User: What is the target, and where does the binder sit?

Model: It is Immunity protein 53 from Streptosporangiales, possibly a single domain of it. The site spans its N-terminal tail, the following helix, and nearby strands and loops. All structures and binding effects here are computed, and none has been checked by experiment.

User: Here is the target: MAHDLRGPVIRQLAESGGPFHHWRGDDEDGGIWLFETVEGEGEHWAVRQIEIDPARVPHRYWWRHLEDRRGFLTDQAVEIWSLTQISAEAFEAVWRSQD

And the starting 89-residue minibinder: NNRSDFYQKLLKIFLKRLEKDLDDDDLIESLLELLIGMLEAVEEEEDFKIEEESRKKILEVIEKLAKSGNSKFEEIKEEFEKIKEKLSQ

Structure prediction before any mutation:
């Protein structure tokens, strides 16, 4: 049986990692993407992710909820050069809106 | 494969952070868990591998931990000896 490493590793980055950075991207269809990242090996890796579809319904991904039928926490380096840096508070406001 | 690449990059992050602070007990435990899982994946998945450069770095960091006198490492050092043995295969 293959061991599922992804959850535990992302948890460890989220709990012992830092500093955290926050990013926003917009896609051509009106969707919005928000990321919380940790820098490593010259790249940024997502520990939390929010996808907002055009109907303004956020979908959250993190180590306790890596994927569902709508999406998944990216396992690729986040391409920050195409994103806008945002504050931790701006990210958190959207994140908590779904509590 | 993408999964193997992903975990090897995260492994490098853990190793680099630990080298900067050999007294990080939580990270020592996290490294052990990651290594156990990756070595299981190497045995179970045909195309999951740990690159030779990563293998060398793991051994180097384990040796630094052993020399550091860190009490958490000493508590779990038998598990790291098992890791070292598997990496030699």
């Amino acid at each position: 049986m293959a061991h599922d490493l992804r959850g535990p590793v992302i948890r460890q980055l989220a709990e012992s990692g830092g500093p955290f950075h926050h990013w926003r991207g917009d896609d051509e269809d009106g969707g919005i993407w928000l990321f919380e990242t940790v820098e490593g090996e010259g790249e940024h890796w997502a520990v939390r992710q929010i996808e907002i579809d055009p109907a303004r319904v956020p979908h959250r991904y993190w180590w306790r909820h890596l994927e569902d039928r709508r999406g998944f926490l990216t396992d690729q380096a986040v391409e920050i050069w195409s994103l806008t840096q945002i504050s931790a508070e701006a990210f958190e406001a959207v994140w908590r809106s779904q509590d | 494969n993408n999964r193997s690449d992903f975990y090897q990059k995260l492994l490098k992050i853990f190793l680099k952070r630990l080298e900067k602070d050999l007294d990080d007990d939580d990270l020592i435990e996290s490294l052990l868990e990651l290594l156990i899982g990756m070595l299981e994946a190497v045995e179970e998945e045909e195309d999951f591998k740990i690159e030779e450069e990563s293998r060398k770095k793991i051994l180097e960091v384990i040796e630094k931990l052993a020399k550091s006198g860190n009490s958490k490492f000493e508590e779990i050092k038998e598990e790291f000896e098992k890791i070292k043995e598997k990496l030699s295969q």

What does lysine in place of binder Asp24 do?

Model: Asp24 lies in a loop, with no lasting target contact. Predicted binding is essentially unchanged. Lysine makes no steady contact either, and binder Tyr7 loses its hydrogen bond to the backbone of target Arg6. The starting design remains the parent, the design each mutant is built on and compared with.

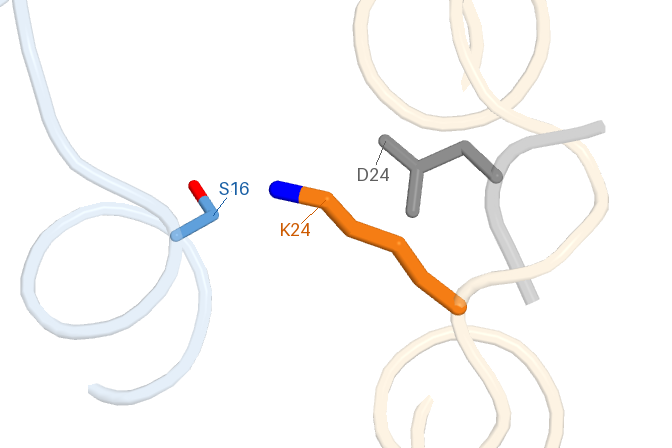
Lysine in place of Asp24 near target Ser16, with the old side chain gray, the new orange and target residues blue. Each close-up shows one of several predicted models, with close polar atoms joined by dashes; only those that persist from model to model count as bonds in the text.

User: And glutamine in place of binder Ser30?

Model: Ser30, on the second helix, rests against target Gln12. Predicted binding is weaker, and the mutant has no reliable docked position. The longer side chain may crowd Gln12.

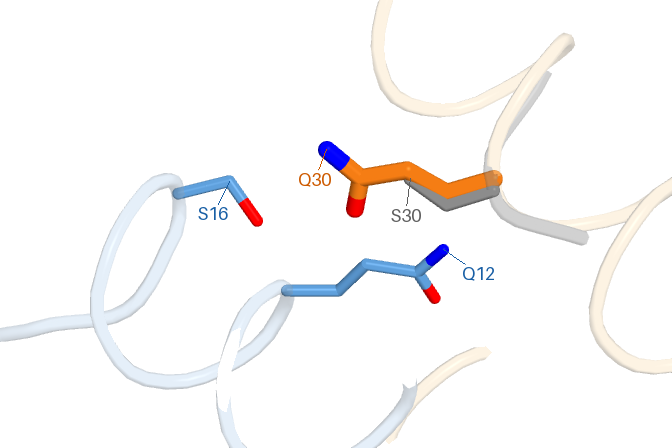
Glutamine in place of Ser30, laid onto the parent's pose, with target Gln12 and Ser16.

User: What about methionine in place of binder Phe6, with glutamine in place of Glu44?

Model: Phe6, on the first helix, packs against target Arg6, Trp45 and Asp75. Glu44, on the second, hydrogen-bonds to target Ala2's backbone. The pair leaves predicted binding about level, so the parent stays. Methionine keeps the Trp45 and Asp75 contacts, perhaps enough to stand in for the ring, while glutamine only grazes target Met1.

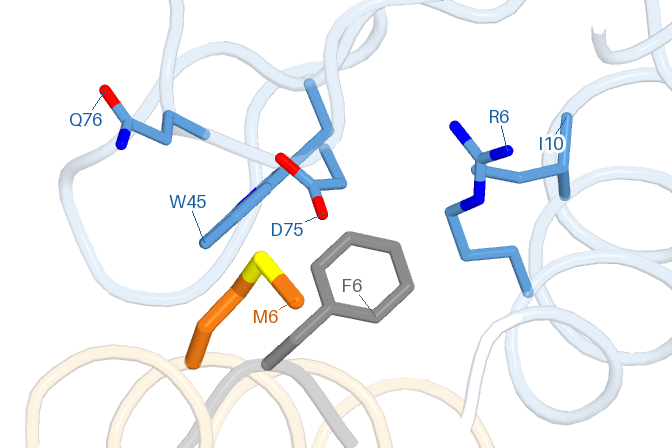
Methionine in place of Phe6, with target Arg6, Trp45 and Asp75.

User: Phenylalanine in place of binder Arg17?

Model: Arg17, on the first helix, hydrogen-bonds to target Gly18's backbone. The mutant matches the parent in silico and is not kept. The ring lies against target Leu13 and Ser16, which may offset the lost bond.

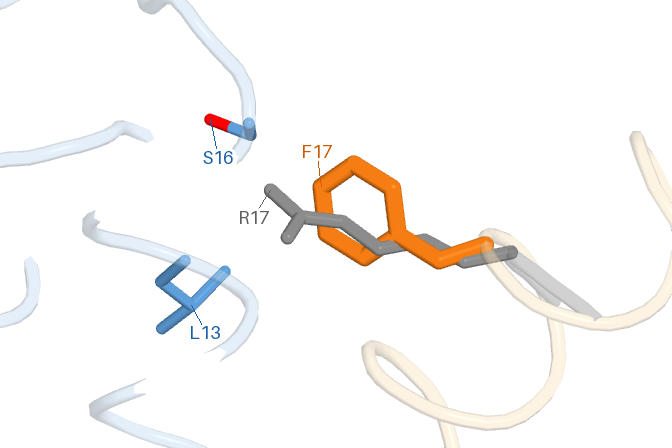
Phenylalanine in place of Arg17 beside target Leu13 and Ser16, with the parent laid onto the mutant's pose.

User: How does methionine in place of binder Lys16 fare?

Model: Lys16, on the first helix, just brushes target Glu41. Predicted affinity falls, and the binder's placement becomes uncertain. A positive charge near that glutamate may help even without close contact.

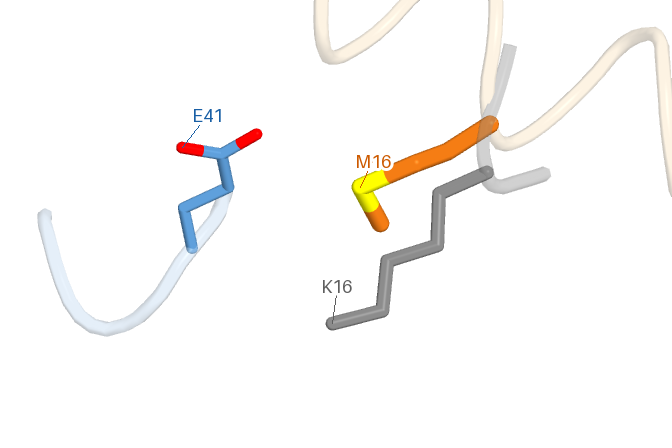
Methionine in place of Lys16, with target Glu41.

User: Serine in place of binder Asp26?

Model: Asp26, on the second helix, has no consistent partner on the target. This is a large predicted gain, and the mutant becomes the parent. Serine lightly touches target Gln12, and binder Tyr7 gains a hydrogen bond to target Ala2's backbone. Shedding a negative charge may ease the approach to this acidic target.

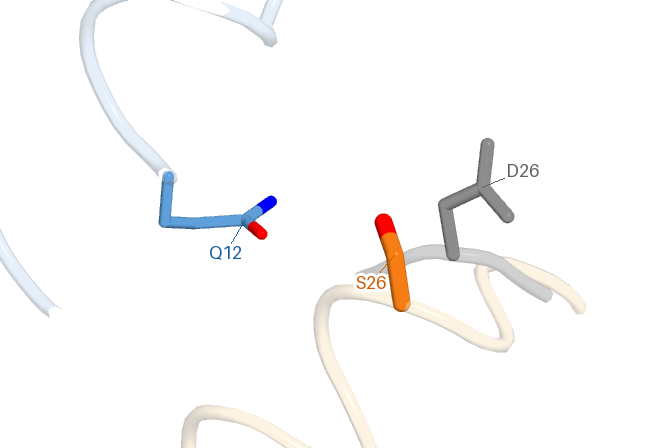
Serine in place of Asp26, with target Gln12.

User: Tyrosine in place of binder Glu40?

Model: Glu40, on the second helix, makes glancing contact with target Met1. Predicted binding is sharply reduced, and no dependable pose emerges. The ring may not fit beside the target's tail.

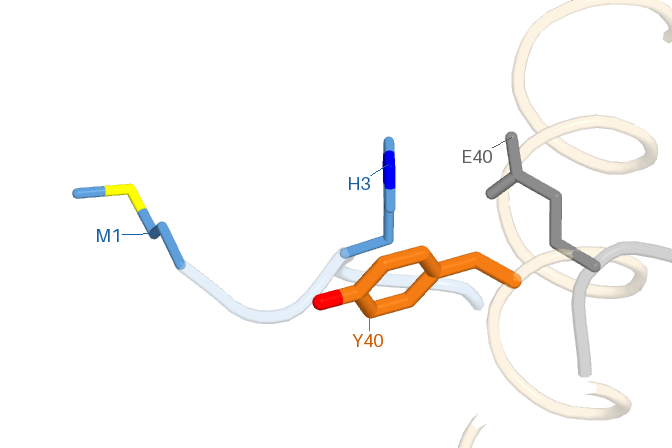
Tyrosine in place of Glu40, with target Met1 and His3.

User: What does lysine in place of binder Asp24 do in this parent?

Model: The loop aspartate still has no lasting target contact. This time predicted binding is much weaker, with no trustworthy pose. The contacts don't explain it, but a mutation tolerated in one parent need not be tolerated in another.

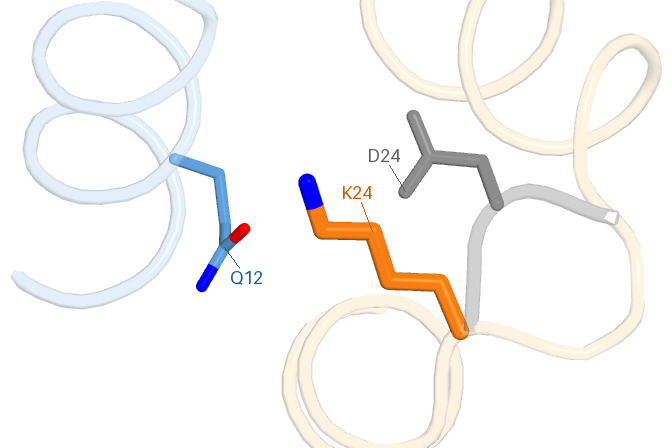
Lysine in place of Asp24, with target Gln12.

User: Leucine in place of binder Phe6, with histidine in place of Ile13?

Model: On the first helix, Phe6 meets target Arg6, Trp45 and Asp75, and Ile13 covers target Gly40. The mutant underperforms in silico. Leucine touches target Trp45, Gln76 and Ala77, histidine moves to Trp45, and binder Tyr7 loses its backbone hydrogen bonds. The helix may sit differently, though neither mutation can be blamed alone.

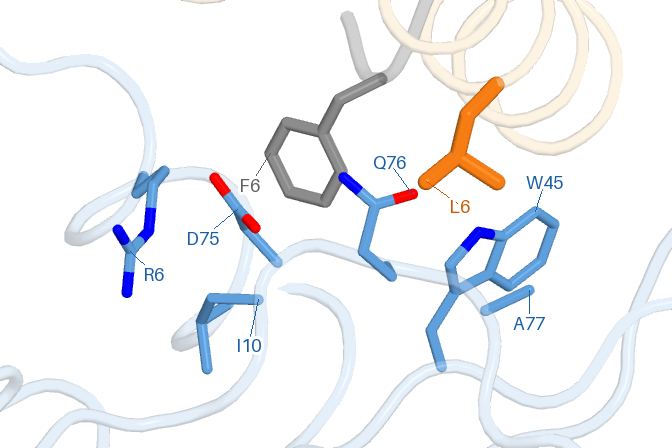
Leucine in place of Phe6, with target Arg6, Trp45, Asp75, Gln76 and Ala77.

User: Aspartate in place of binder Ser30?

Model: Ser30 now both packs against target Gln12 and hydrogen-bonds to it. The predicted loss is large, and the docking is unreliable. Together with the glutamine result, this suggests the spot suits a small, neutral side chain.

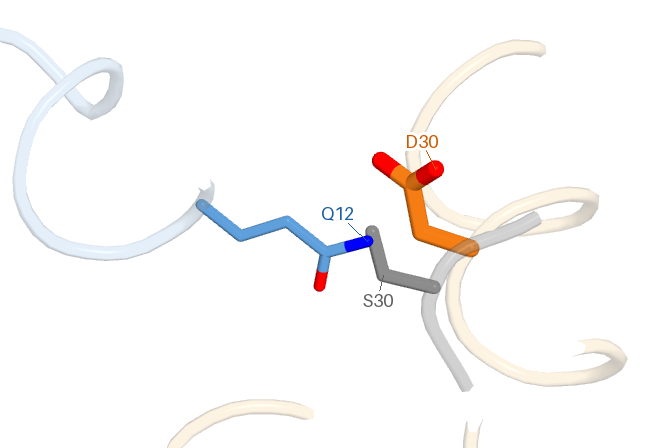
Aspartate in place of Ser30, with target Gln12.

User: Asparagine in place of binder Leu10?

Model: Leu10, on the first helix, leans on target Val9. Predicted affinity rises substantially, making this the parent. Asparagine still touches Val9, binder Phe6 now reaches target Val9 and Ile10, and binder Tyr7 hydrogen-bonds to the backbone of target Leu5, giving up that of Ala2. The smaller residue may let its aromatic neighbors settle closer.

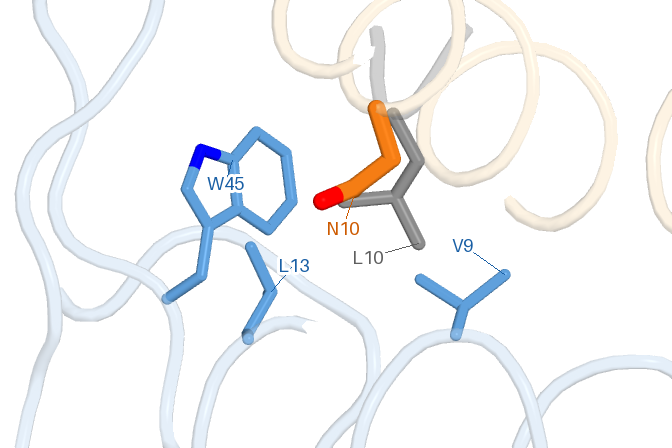
Asparagine in place of Leu10, with target Val9, Leu13 and Trp45.

User: Leucine in place of binder Arg17?

Model: In this parent, Arg17 hydrogen-bonds to target Ser16. Predicted binding is far weaker, with no convincing pose. Leucine may replace neither that bond nor the broad packing phenylalanine offered, although phenylalanine was modeled in a different parent.

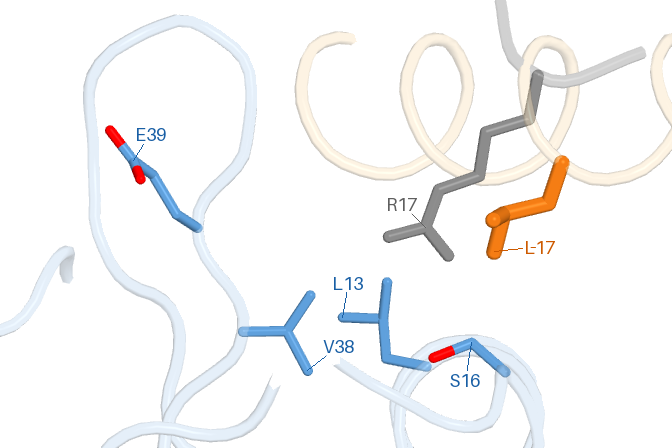
Leucine in place of Arg17, with target Leu13 and Ser16.

User: Tryptophan in place of binder Ala41, with tyrosine in place of Glu45?

Model: Ala41, on the second helix, has no steady target contact, and Glu45, in the following loop, skims target Ala2. The mutant outperforms the parent in silico and replaces it. Tryptophan packs against Ala2 and hydrogen-bonds to target His3's backbone, while tyrosine only skims Ala2. Binder Arg3 also gains a salt bridge to target Asp4, though it nears the like-charged target Arg6. A better hold on the tail is a plausible reason, but the mutations' contributions can't be separated.

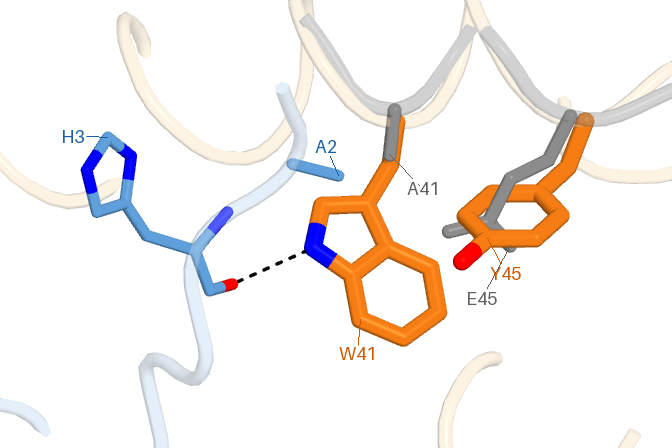
Tryptophan in place of Ala41 and tyrosine in place of Glu45, with target Ala2 and His3.

User: Valine in place of binder Ile13, with glutamate in place of Lys16?

Model: Ile13 packs against target Gly40 and Glu41, and Lys16 now forms a salt bridge with Glu41. Predicted affinity falls steeply, and the binder finds no clear position. Glutamate would repel Glu41 and valine may leave a gap, so either could be responsible.

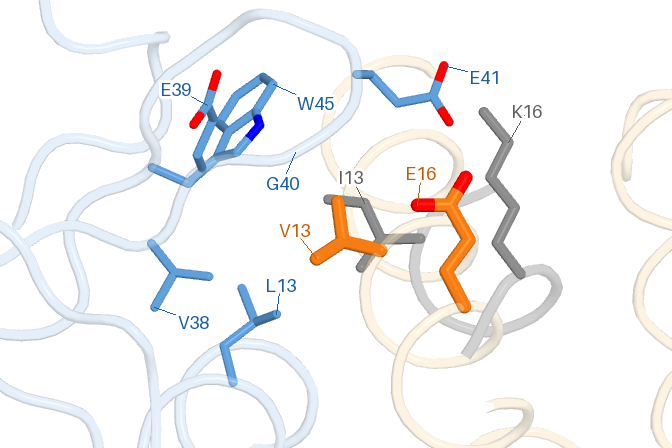
Valine in place of Ile13 and glutamate in place of Lys16, with target Gly40 and Glu41.

User: Phenylalanine in place of binder Tyr7?

Model: Tyr7, on the first helix, packs against target Leu5 and hydrogen-bonds to its backbone. Predicted binding is greatly reduced. Phenylalanine touches target Leu5 and Val9 but lacks the hydroxyl for that bond, and binder Arg3 loses its salt bridges to target Asp4 and Asp75. The hydroxyl probably helps position this end of the helix.

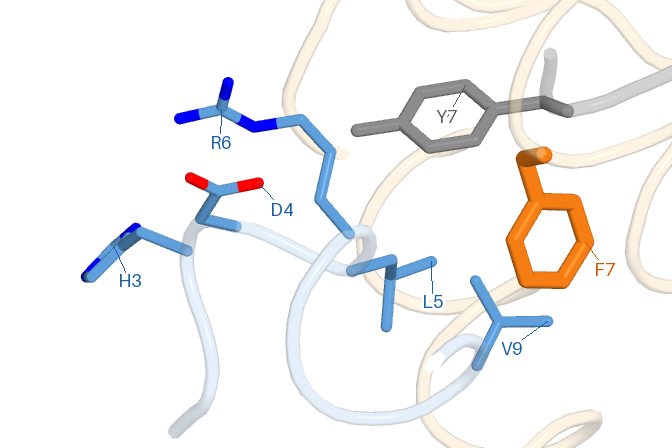
Phenylalanine in place of Tyr7, with target Asp4, Leu5, Arg6 and Val9.

User: Methionine in place of binder Leu34?

Model: Leu34, on the second helix, lightly contacts target Leu5 and Val9. The mutant underperforms badly in silico, without a credible pose. Such faint contacts don't account for that, though leucine may support the binder's own helix packing.

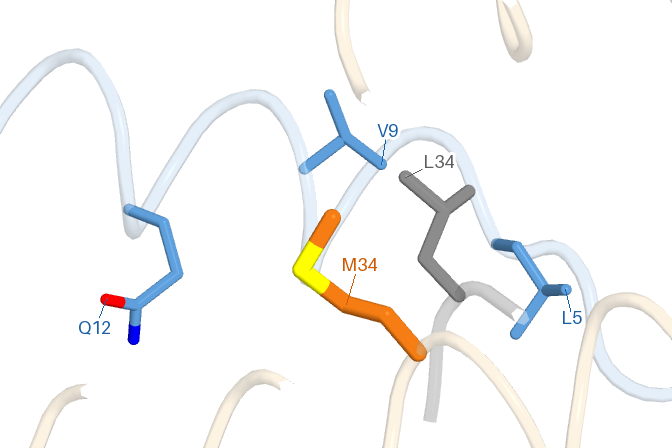
Methionine in place of Leu34, with target Leu5, Val9 and Gln12.

User: Which design is best overall?

Model: The one with serine in place of Asp26, asparagine in place of Leu10, tryptophan in place of Ala41 and tyrosine in place of Glu45. Its predicted binding is much stronger than the starting design's, and its interface is modeled with confidence.

Its sequence is: NNRSDFYQKNLKIFLKRLEKDLDDDSLIESLLELLIGMLEWVEEYEDFKIEEESRKKILEVIEKLAKSGNSKFEEIKEEFEKIKEKLSQ

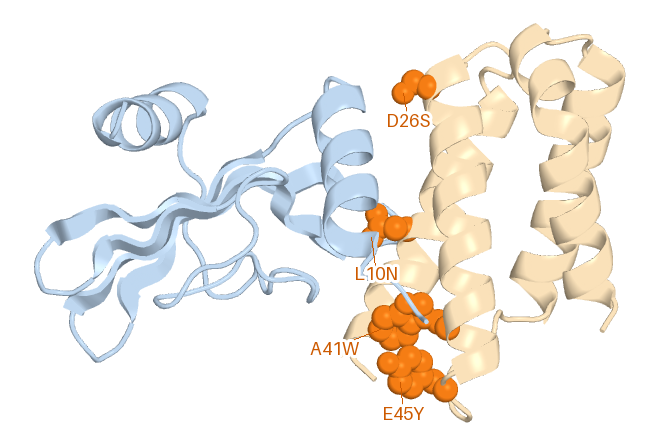
The final complex, with the target pale blue, the binder pale orange and the changed side chains as orange spheres.

User: So what does this target want from a binder?

Model: On the binder's first helix, the predictions favor a large hydrophobic residue at position 6 against target Val9, Ile10 and Trp45, tyrosine at 7 for target Leu5's backbone, and asparagine over leucine at 10. Ile13 covers target Gly40, and Phe14 meets target Val9 and Gln12. Positive side chains complement the acidic patches: Arg3 by target Asp4 and Asp75, Lys9 by target Glu43, and Lys16 by target Glu41.

On the second helix, they favor small, neutral hydrogen-bonding residues at 26 and 30, facing target Gln12. Glu40, Trp41 and Glu44 hold the target's tail, with Trp41 supported only alongside Tyr45.

They argue against removing Tyr7's hydroxyl or Lys16's charge, enlarging Ser30, or placing aspartate at 26 or 30. Leucine at 17, methionine at 34, tyrosine at 40 and, once Ser26 is present, lysine at 24 also bring predicted losses.